The target is a DUF3253 domain-containing protein from Dikarya.

Target sequence: MSFLEKKILAMTEAREYPKTICPSEVARALTEDELHSLDCSDWRAAMDPIRREAWSLKERSLLDITQKGEVVAAHDLDEIHGPVRLRRIPEGSGSQQDP

Starting binder sequence: QSAEELRRMFKRLIESGKYDPAEIVDYLWDYFDEYPDEAYEILKELVKEFGKRRLVRAFANFYDQMPNAKERKKFYRILMGLGLDDELREYLRQ

Predicted complex (target, then binder):
Amino acid sequence: MSFLEKKILAMTEAREYPKTICPSEVARALTEDELHSLDCSDWRAAMDPIRREAWSLKERSLLDITQKGEVVAAHDLDEIHGPVRLRRIPEGSGSQQDP
Amino acid sequence: QSAEELRRMFKRLIESGKYDPAEIVDYLWDYFDEYPDEAYEILKELVKEFGKRRLVRAFANFYDQMPNAKERKKFYRILMGLGLDDELREYLRQ
Repeated sequence: MSFLEKKILAMTEAREYPKTICPSEVARALTEDELHSLDCSDWRAAMDPIRREAWSLKERSLLDITQKGEVVAAHDLDEIHGPVRLRRIPEGSGSQQDP
Repeated sequence: QSAEELRRMFKRLIESGKYDPAEIVDYLWDYFDEYPDEAYEILKELVKEFGKRRLVRAFANFYDQMPNAKERKKFYRILMGLGLDDELREYLRQ
């Protein structure tokens, strides 16, 4: 798991469900060292990496991508129209079952 | 839904004072493909109501949360038509 994926998950878990964060909140939270490791000159340059990582997490059912409170139904990041937000998936909704 | 109904609905939203410009743009975004001339005129009313400086800030936030380059490019072209592309470019450099 990349440090971006870890940061996205940490920040969404810190936000009380069903509240969301904006992708730019993750970018603005990056340290100078983290930006440098991404070869980014500023926080805005990190937006595309964050969008790709958020989509990867969504595809793995580790994160919801939402618009106006609704989980997007798109099958491709390029099919989404309009701004998006990121939301945690509550712990009790996991796929693990205790025998 | 007619173009006239769309303009009346958004006029009421703007005049209500309940919504900031980013919220109004978010609602309007779904109509740009179907009613481009009307949506553009509504954006002109937003510029008149809120002023360029406040709008550019709200629009930059809207731009940043777009999921892909296609949507960002579409929005940027719309801002060019409003004469706000220089202001947006300056804000994005910060």

All structures and effects described here came from a structural model and remain plausible predictions, untested by experiment.

The starting binder served as the first template, receiving arginine in place of Lys44 and phenylalanine in place of Tyr91. Predicted affinity fell. Binder position 44 had no lasting contact with either side chain, while position 91 lost a glancing touch on target Arg44. The binder's Gln65 also lost its hydrogen bonds to target Ser24, an indirect change that may have contributed.

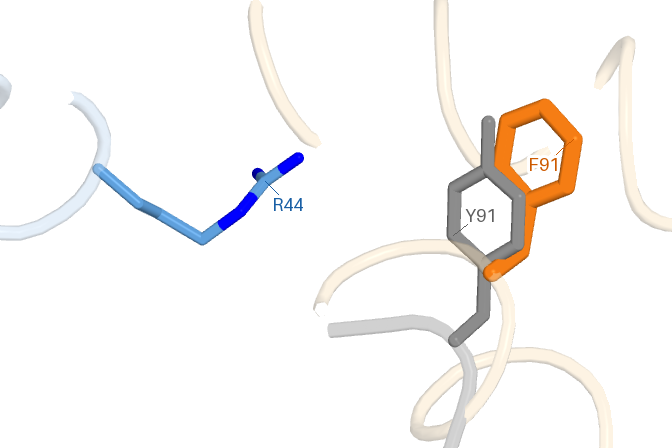
Phenylalanine in place of Tyr91 near target Arg44, with the old side chain gray, the new one orange and the target blue. These views use one predicted model apiece and draw its polar contacts as dashes; the description keeps to bonds found in a majority of the models.

The next design put glutamate in place of Asp64, phenylalanine in place of Gln65, glutamine in place of Met66 and aspartate in place of Leu92. Predicted affinity fell sharply, and the binder could not be placed reliably. In the template, Gln65 had rested against target Cys22, Pro23 and Pro83, Met66 against target Gly82 and Pro83, and both Asp64 and Leu92 had engaged target Arg44. Disturbing so much of one patch probably left too little to anchor the complex.

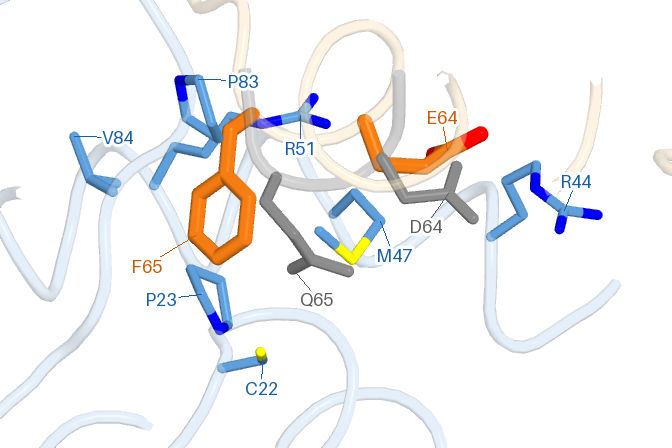
Phenylalanine and glutamate in place of Gln65 and Asp64, laid onto the template's pose beside target Cys22, Pro23, Arg44 and Pro83.

With arginine in place of Asp26, leucine in place of both Asn61 and Phe62, and threonine in place of Glu71, predicted affinity again fell steeply. No convincing binding mode emerged. The binder's Asp26 had formed a salt bridge with target Lys68, which arginine would tend to repel. Its Phe62 had leaned on target Pro83 and its Glu71 had hydrogen-bonded to target His81, so several losses may have combined.

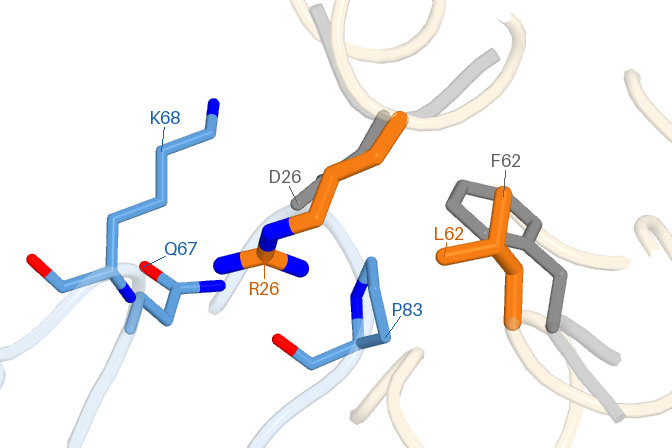
Arginine and leucine in place of Asp26 and Phe62, laid onto the template's pose beside target Gln67, Lys68 and Pro83.

Alanine in place of Lys18, together with isoleucine in place of Tyr27, lowered predicted affinity. The alanine brushed target Pro18 and Lys19, and the isoleucine lay against target Lys68 as the tyrosine had. The binder shifted, however, and its Asp64 let go of target Arg44 and Arg51. New hydrogen bonds to target Thr20 and Ser24 apparently did not compensate.

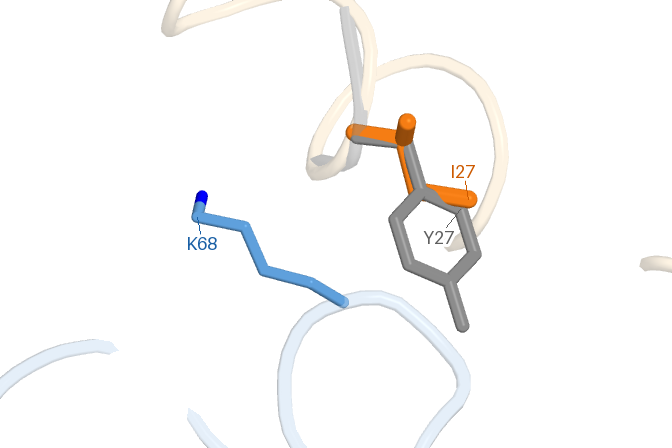
Isoleucine in place of Tyr27 beside target Lys68, with the old binder overlaid on the new pose.

Phenylalanine in place of Asn68 and arginine in place of Glu71 also brought a fall in predicted affinity. The asparagine had hydrogen-bonded to the target backbone at Leu77 and Ile80, and the glutamate to target His81 and Gly82. Neither replacement found a stable partner, and the binder moved. A phenylalanine side chain cannot make asparagine's hydrogen bonds, which may explain part of the cost.

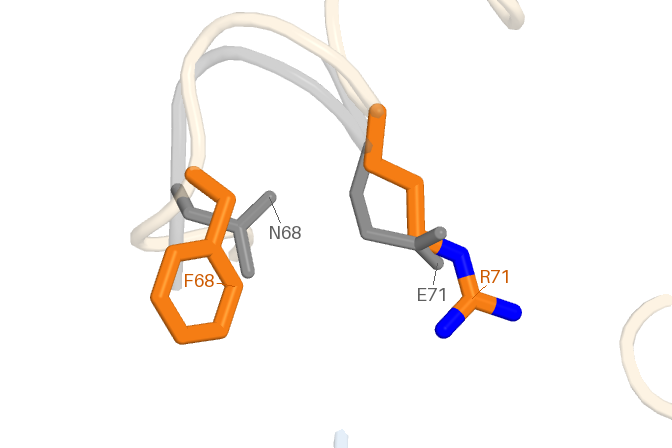
Phenylalanine and arginine in place of Asn68 and Glu71, with the old binder overlaid on the new pose.

Another design combined glycine in place of Ala22, aspartate in place of Glu23, histidine in place of Asn61 and phenylalanine in place of Leu88. Predicted affinity rose, and this became the template. None of the original residues had held a steady contact, and among the replacements only His61 did, settling against target Cys22. Its ring plausibly offered the cysteine a broader surface than asparagine could, although its contribution was not isolated.

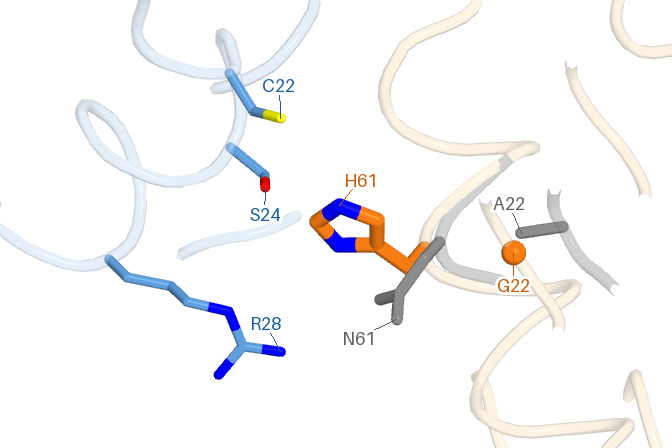
Histidine and glycine in place of Asn61 and Ala22, with target Cys22, Ser24 and Arg28.

On this template, threonine in place of Trp29 and arginine in place of Glu71 caused a large fall in predicted affinity. The tryptophan had grazed target Gly82 and Pro83, whereas threonine grazed target Lys68. Arginine again failed to keep the glutamate's hydrogen bonds to target His81 and Gly82. The binder shifted and gained salt bridges to target Arg15 and Arg85, but lost the one to target Arg44.

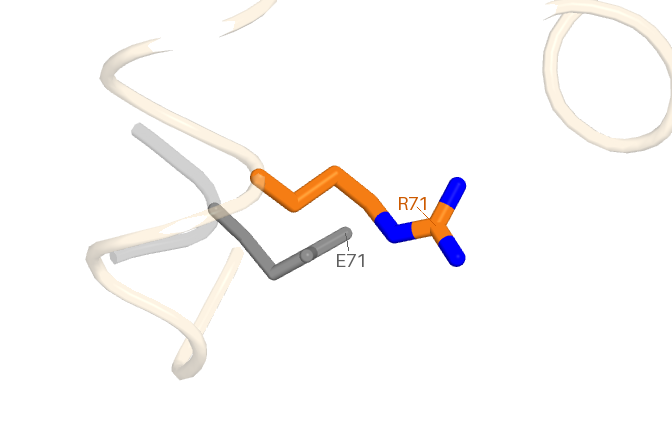
Arginine in place of Glu71, with the old binder overlaid on the new pose.

Alanine in place of Lys18 was then paired with glycine in place of Ala60. Predicted affinity rose, and both substitutions were carried forward. Locally little happened: the new alanine skimmed target Pro18 and Lys19, and binder position 60 lost a faint contact with target Arg44. But the binder repositioned, bringing its Tyr19 onto target Pro18, its Asp20 into a salt bridge with target Lys19, and its Asp23 into a hydrogen bond with the backbone of target Thr20. Its Asp64 left target Arg44 and Arg51. Removing a positive charge may have eased the approach to this basic target loop, though the same substitution had appeared in an unfavorable design, so context seemed to matter.

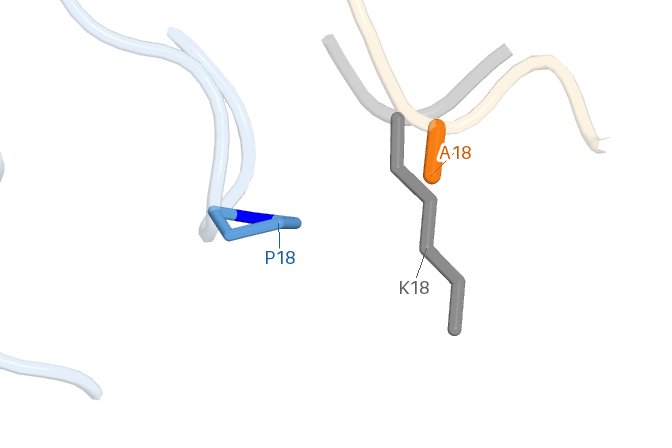
Alanine in place of Lys18 near target Pro18, with the old binder overlaid on the new pose.

Next came methionine in place of Asp20, alanine in place of Gly22, arginine in place of Tyr27 and isoleucine in place of Phe62. Predicted affinity fell. Uncharged methionine could not keep the aspartate's salt bridges to target Arg15 and Lys19, and the arginine made no lasting contact with target Lys68, perhaps through repulsion. The alanine lost a slight touch on target Arg85, while the isoleucine stayed on target Pro83. The binder slid back toward its earlier contacts.

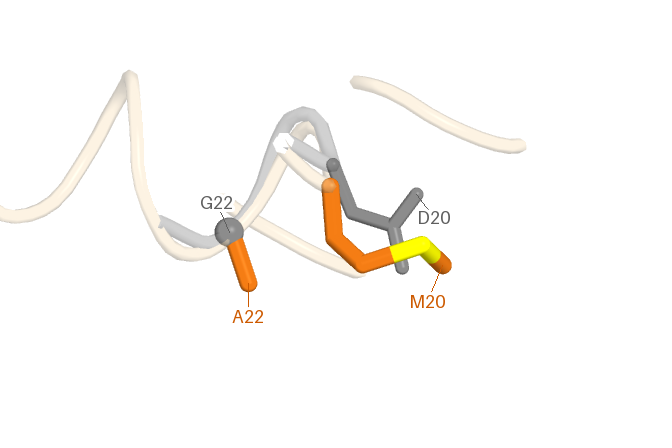
Methionine and alanine in place of Asp20 and Gly22, with the old binder overlaid on the new pose.

Isoleucine in place of Tyr27, now with glutamine in place of Phe62, raised predicted affinity and gave a new template. Both positions kept their partners, the isoleucine against target Lys68 and the glutamine against target Pro83. Neither contact apparently required an aromatic ring, but the contacts alone did not explain the gain.

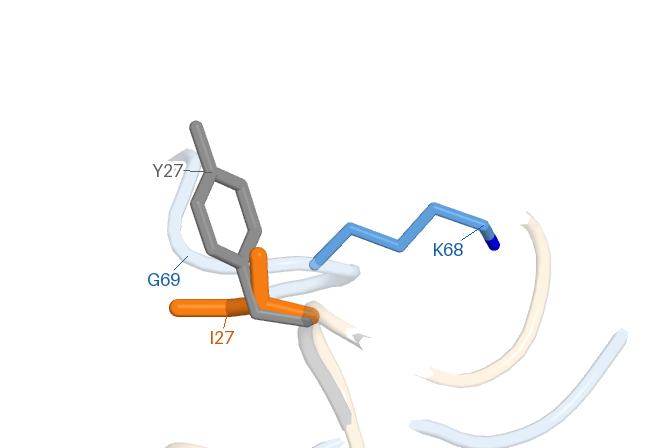
Isoleucine in place of Tyr27 beside target Lys68 and Gly69.

The following design carried asparagine in place of Gly17, phenylalanine in place of Tyr19, serine in place of Asp30 and glutamate in place of Asp64. Predicted affinity fell a long way. The first two substitutions left their contacts unchanged, but serine gave up a salt bridge to target Lys68. The binder's Asp64 had by now settled against target Ser24, Arg28 and Trp43, and glutamate kept those partners, while binder Tyr91 came away from target Arg28. The lost charge or the longer acid could each have been costly.

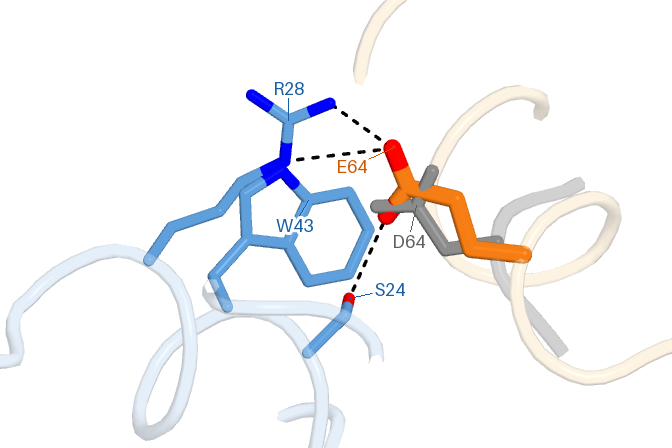
Glutamate in place of Asp64 among target Ser24, Arg28 and Trp43.

Lysine in place of Glu34 and phenylalanine in place of Tyr91 left predicted affinity about level, and the template was retained. Binder position 34 stayed clear of the target. Phenylalanine lost the tyrosine's hydrogen bond to target Arg28 but still lay against it, suggesting that the hydroxyl was dispensable, unless a new hydrogen bond from binder His61 to target Ser24 offset its loss.

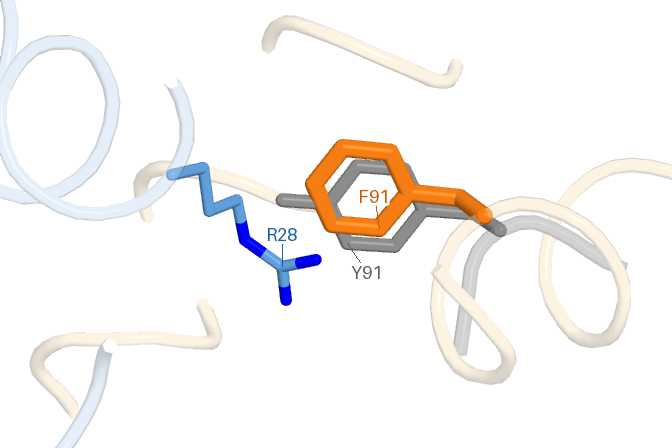
Phenylalanine in place of Tyr91 beside target Arg28.

With proline in place of Ala18, valine in place of Tyr19, serine in place of Asp26 and glutamate in place of Asp64, predicted affinity fell heavily. There was no dependable pose to inspect. Proline and valine may have reshaped the binder loop facing target Pro18, and serine may have been unable to span the target's Lys68 backbone and Arg85 as the aspartate had.

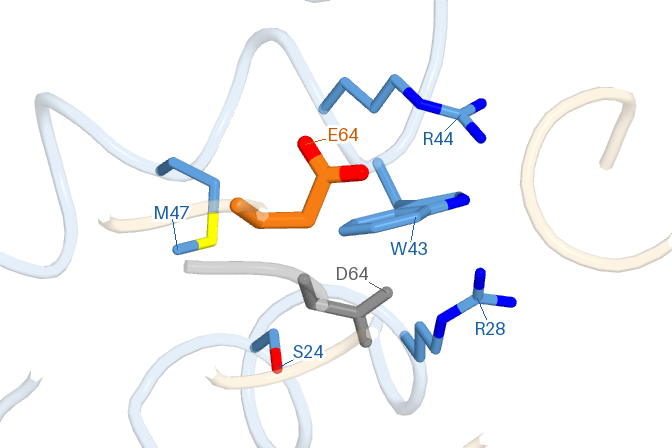
Glutamate in place of Asp64, with target Ser24, Arg28, Trp43, Arg44 and Met47.

Proline in place of Ala3 and alanine in place of Glu90 made no appreciable difference to predicted affinity and were not kept. These positions, in the binder's first and sixth helices, had no steady contact with the target before or after.

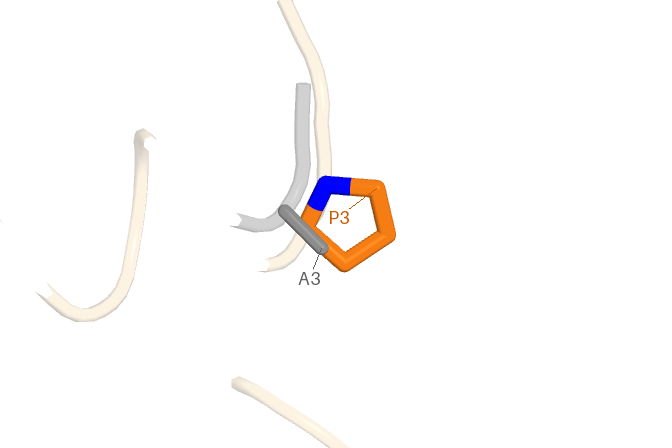
Proline in place of Ala3 in the binder.

A design with tyrosine in place of Ala18, proline in place of Asp20, threonine in place of Ile27 and asparagine in place of Gln65 showed a steep fall in predicted affinity. The first three positions all disengaged, taking with them the salt bridges to target Arg15 and Lys19. The shorter asparagine kept target Cys22 and Pro23 and hydrogen-bonded to target Ser24, but no longer reached target Pro83. Once more the binder drifted toward its original contacts.

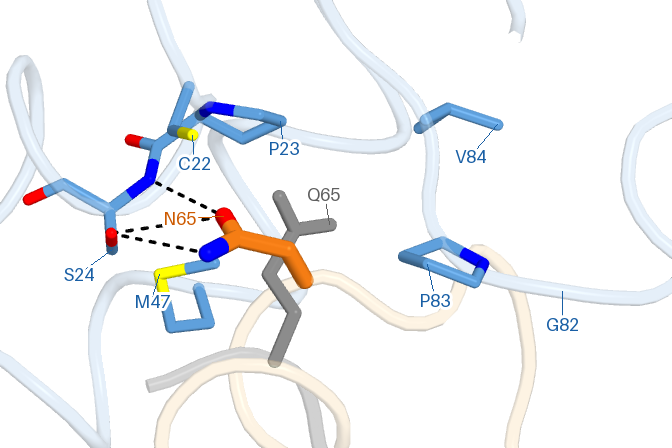
Asparagine in place of Gln65, with target residues including Cys22, Pro23, Ser24, Pro83 and Val84.

Glutamate in place of both Asp20 and Asp26 lowered predicted affinity greatly. Binder Glu20 still formed salt bridges with target Arg15 and Lys19, and binder Glu26 still hydrogen-bonded to the backbone of target Lys68, but binder Tyr19 lifted off target Pro18. The longer acids may have spoiled a close fit, though the contacts hardly accounted for so large a fall.

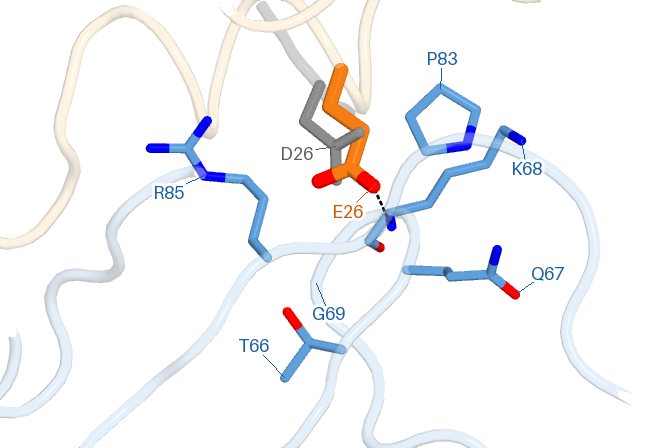
Glutamate in place of Asp26, with target residues including Gln67, Lys68 and Arg85.

Glutamate in place of Asp23, with tyrosine in place of Asp64, sent predicted affinity far down and left no well-defined complex. The binder's Asp23 had hydrogen-bonded to target Thr20 and paired with target Arg85, an arrangement that extra length might strain. At binder position 64, tyrosine added bulk and removed the charge that had matched target Arg28.

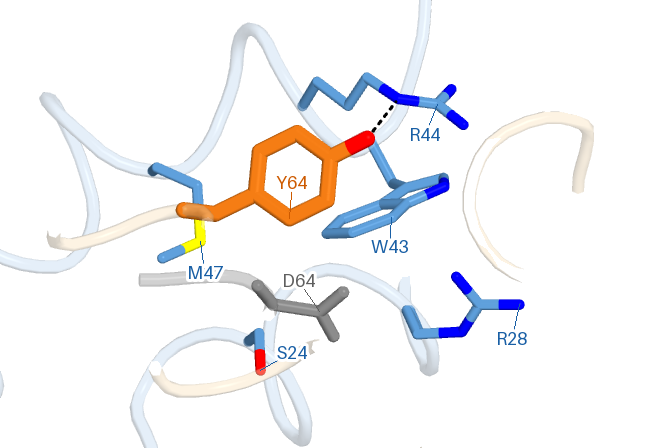
Tyrosine in place of Asp64, with target Ser24, Arg28, Trp43, Arg44 and Met47.

When phenylalanine was put in place of Ala18 and glutamate in place of Asp64, predicted affinity fell sharply. The new ring settled on target Pro18 while binder Tyr19 lost that contact. This time the glutamate kept only target Trp43, losing the hydrogen bond to target Ser24 and the salt bridge to target Arg28. Every design with this glutamate had fared poorly, suggesting a preference for the shorter acid, although it was never tested alone.

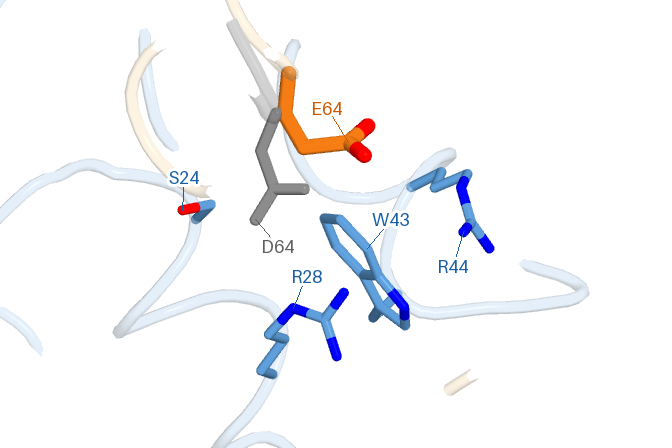
Glutamate in place of Asp64, with target Ser24, Arg28, Trp43 and Arg44.

Threonine in place of Asp20, arginine in place of both Ile27 and Lys44, and glutamate in place of Asp85 produced a large fall in predicted affinity. Binder positions 44 and 85 remained out of contact. Threonine lost the salt bridges to target Arg15 and Lys19, and binder Arg27 did not engage target Lys68. As in the other designs lacking an acid at position 20, the binder shifted and released target Pro18 and Thr20.

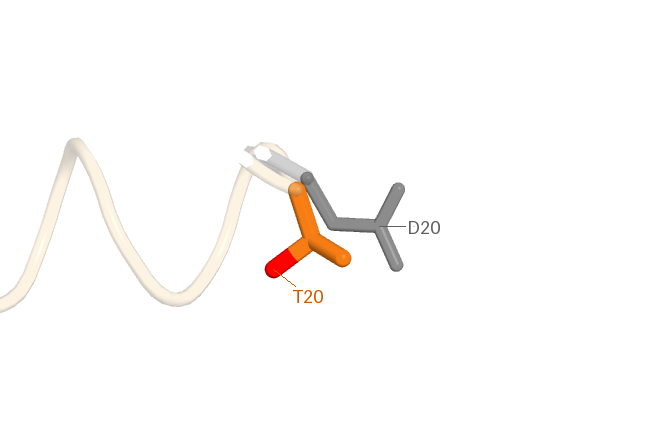
Threonine in place of Asp20, with the old binder overlaid on the new pose.

The best design overall carried Ala18, Gly22, Asp23, Ile27, Gly60, His61, Gln62 and Phe88. Its predicted affinity was far above that of the starting binder, and its interface was modelled with confidence.

Final binder sequence: QSAEELRRMFKRLIESGAYDPGDIVDILWDYFDEYPDEAYEILKELVKEFGKRRLVRAFGHQYDQMPNAKERKKFYRILMGLGLDDEFREYLRQ

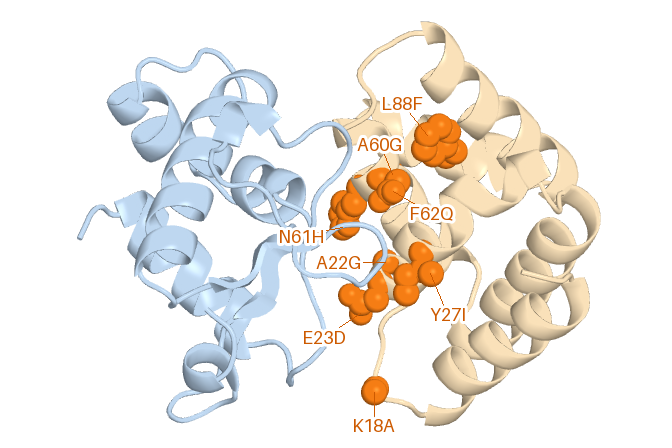
The whole final complex, with the target pale blue, the binder pale orange and side chains that differ from the start as orange spheres.

The predictions favored a binder that met this target's basic residues with short acids: Asp20 for target Arg15 and Lys19, Asp23 for target Thr20 and Arg85, Asp26 for the target's Lys68 backbone and Arg85, Asp30 for target Lys68, and Asp64 for target Ser24, Arg28 and Trp43. Around these, they favored close packing, with Tyr19 on target Pro18, Ile27 on target Lys68, His61 on target Cys22 and Glu25, Gln62 and Met66 on target Pro83, and an aromatic ring at binder position 91 on target Arg28. The binder's Gln65 spanned target Cys22, Pro23 and Pro83 and hydrogen-bonded to the backbone of target Val84, while small residues at binder positions 18 and 60 accompanied the preferred pose.

The predictions disfavored designs that removed or lengthened those aspartates, replaced binder Gln65, or set arginine opposite target Lys68. Because substitutions always came in groups, each preference remains an inference, best supported at binder positions 20 and 64.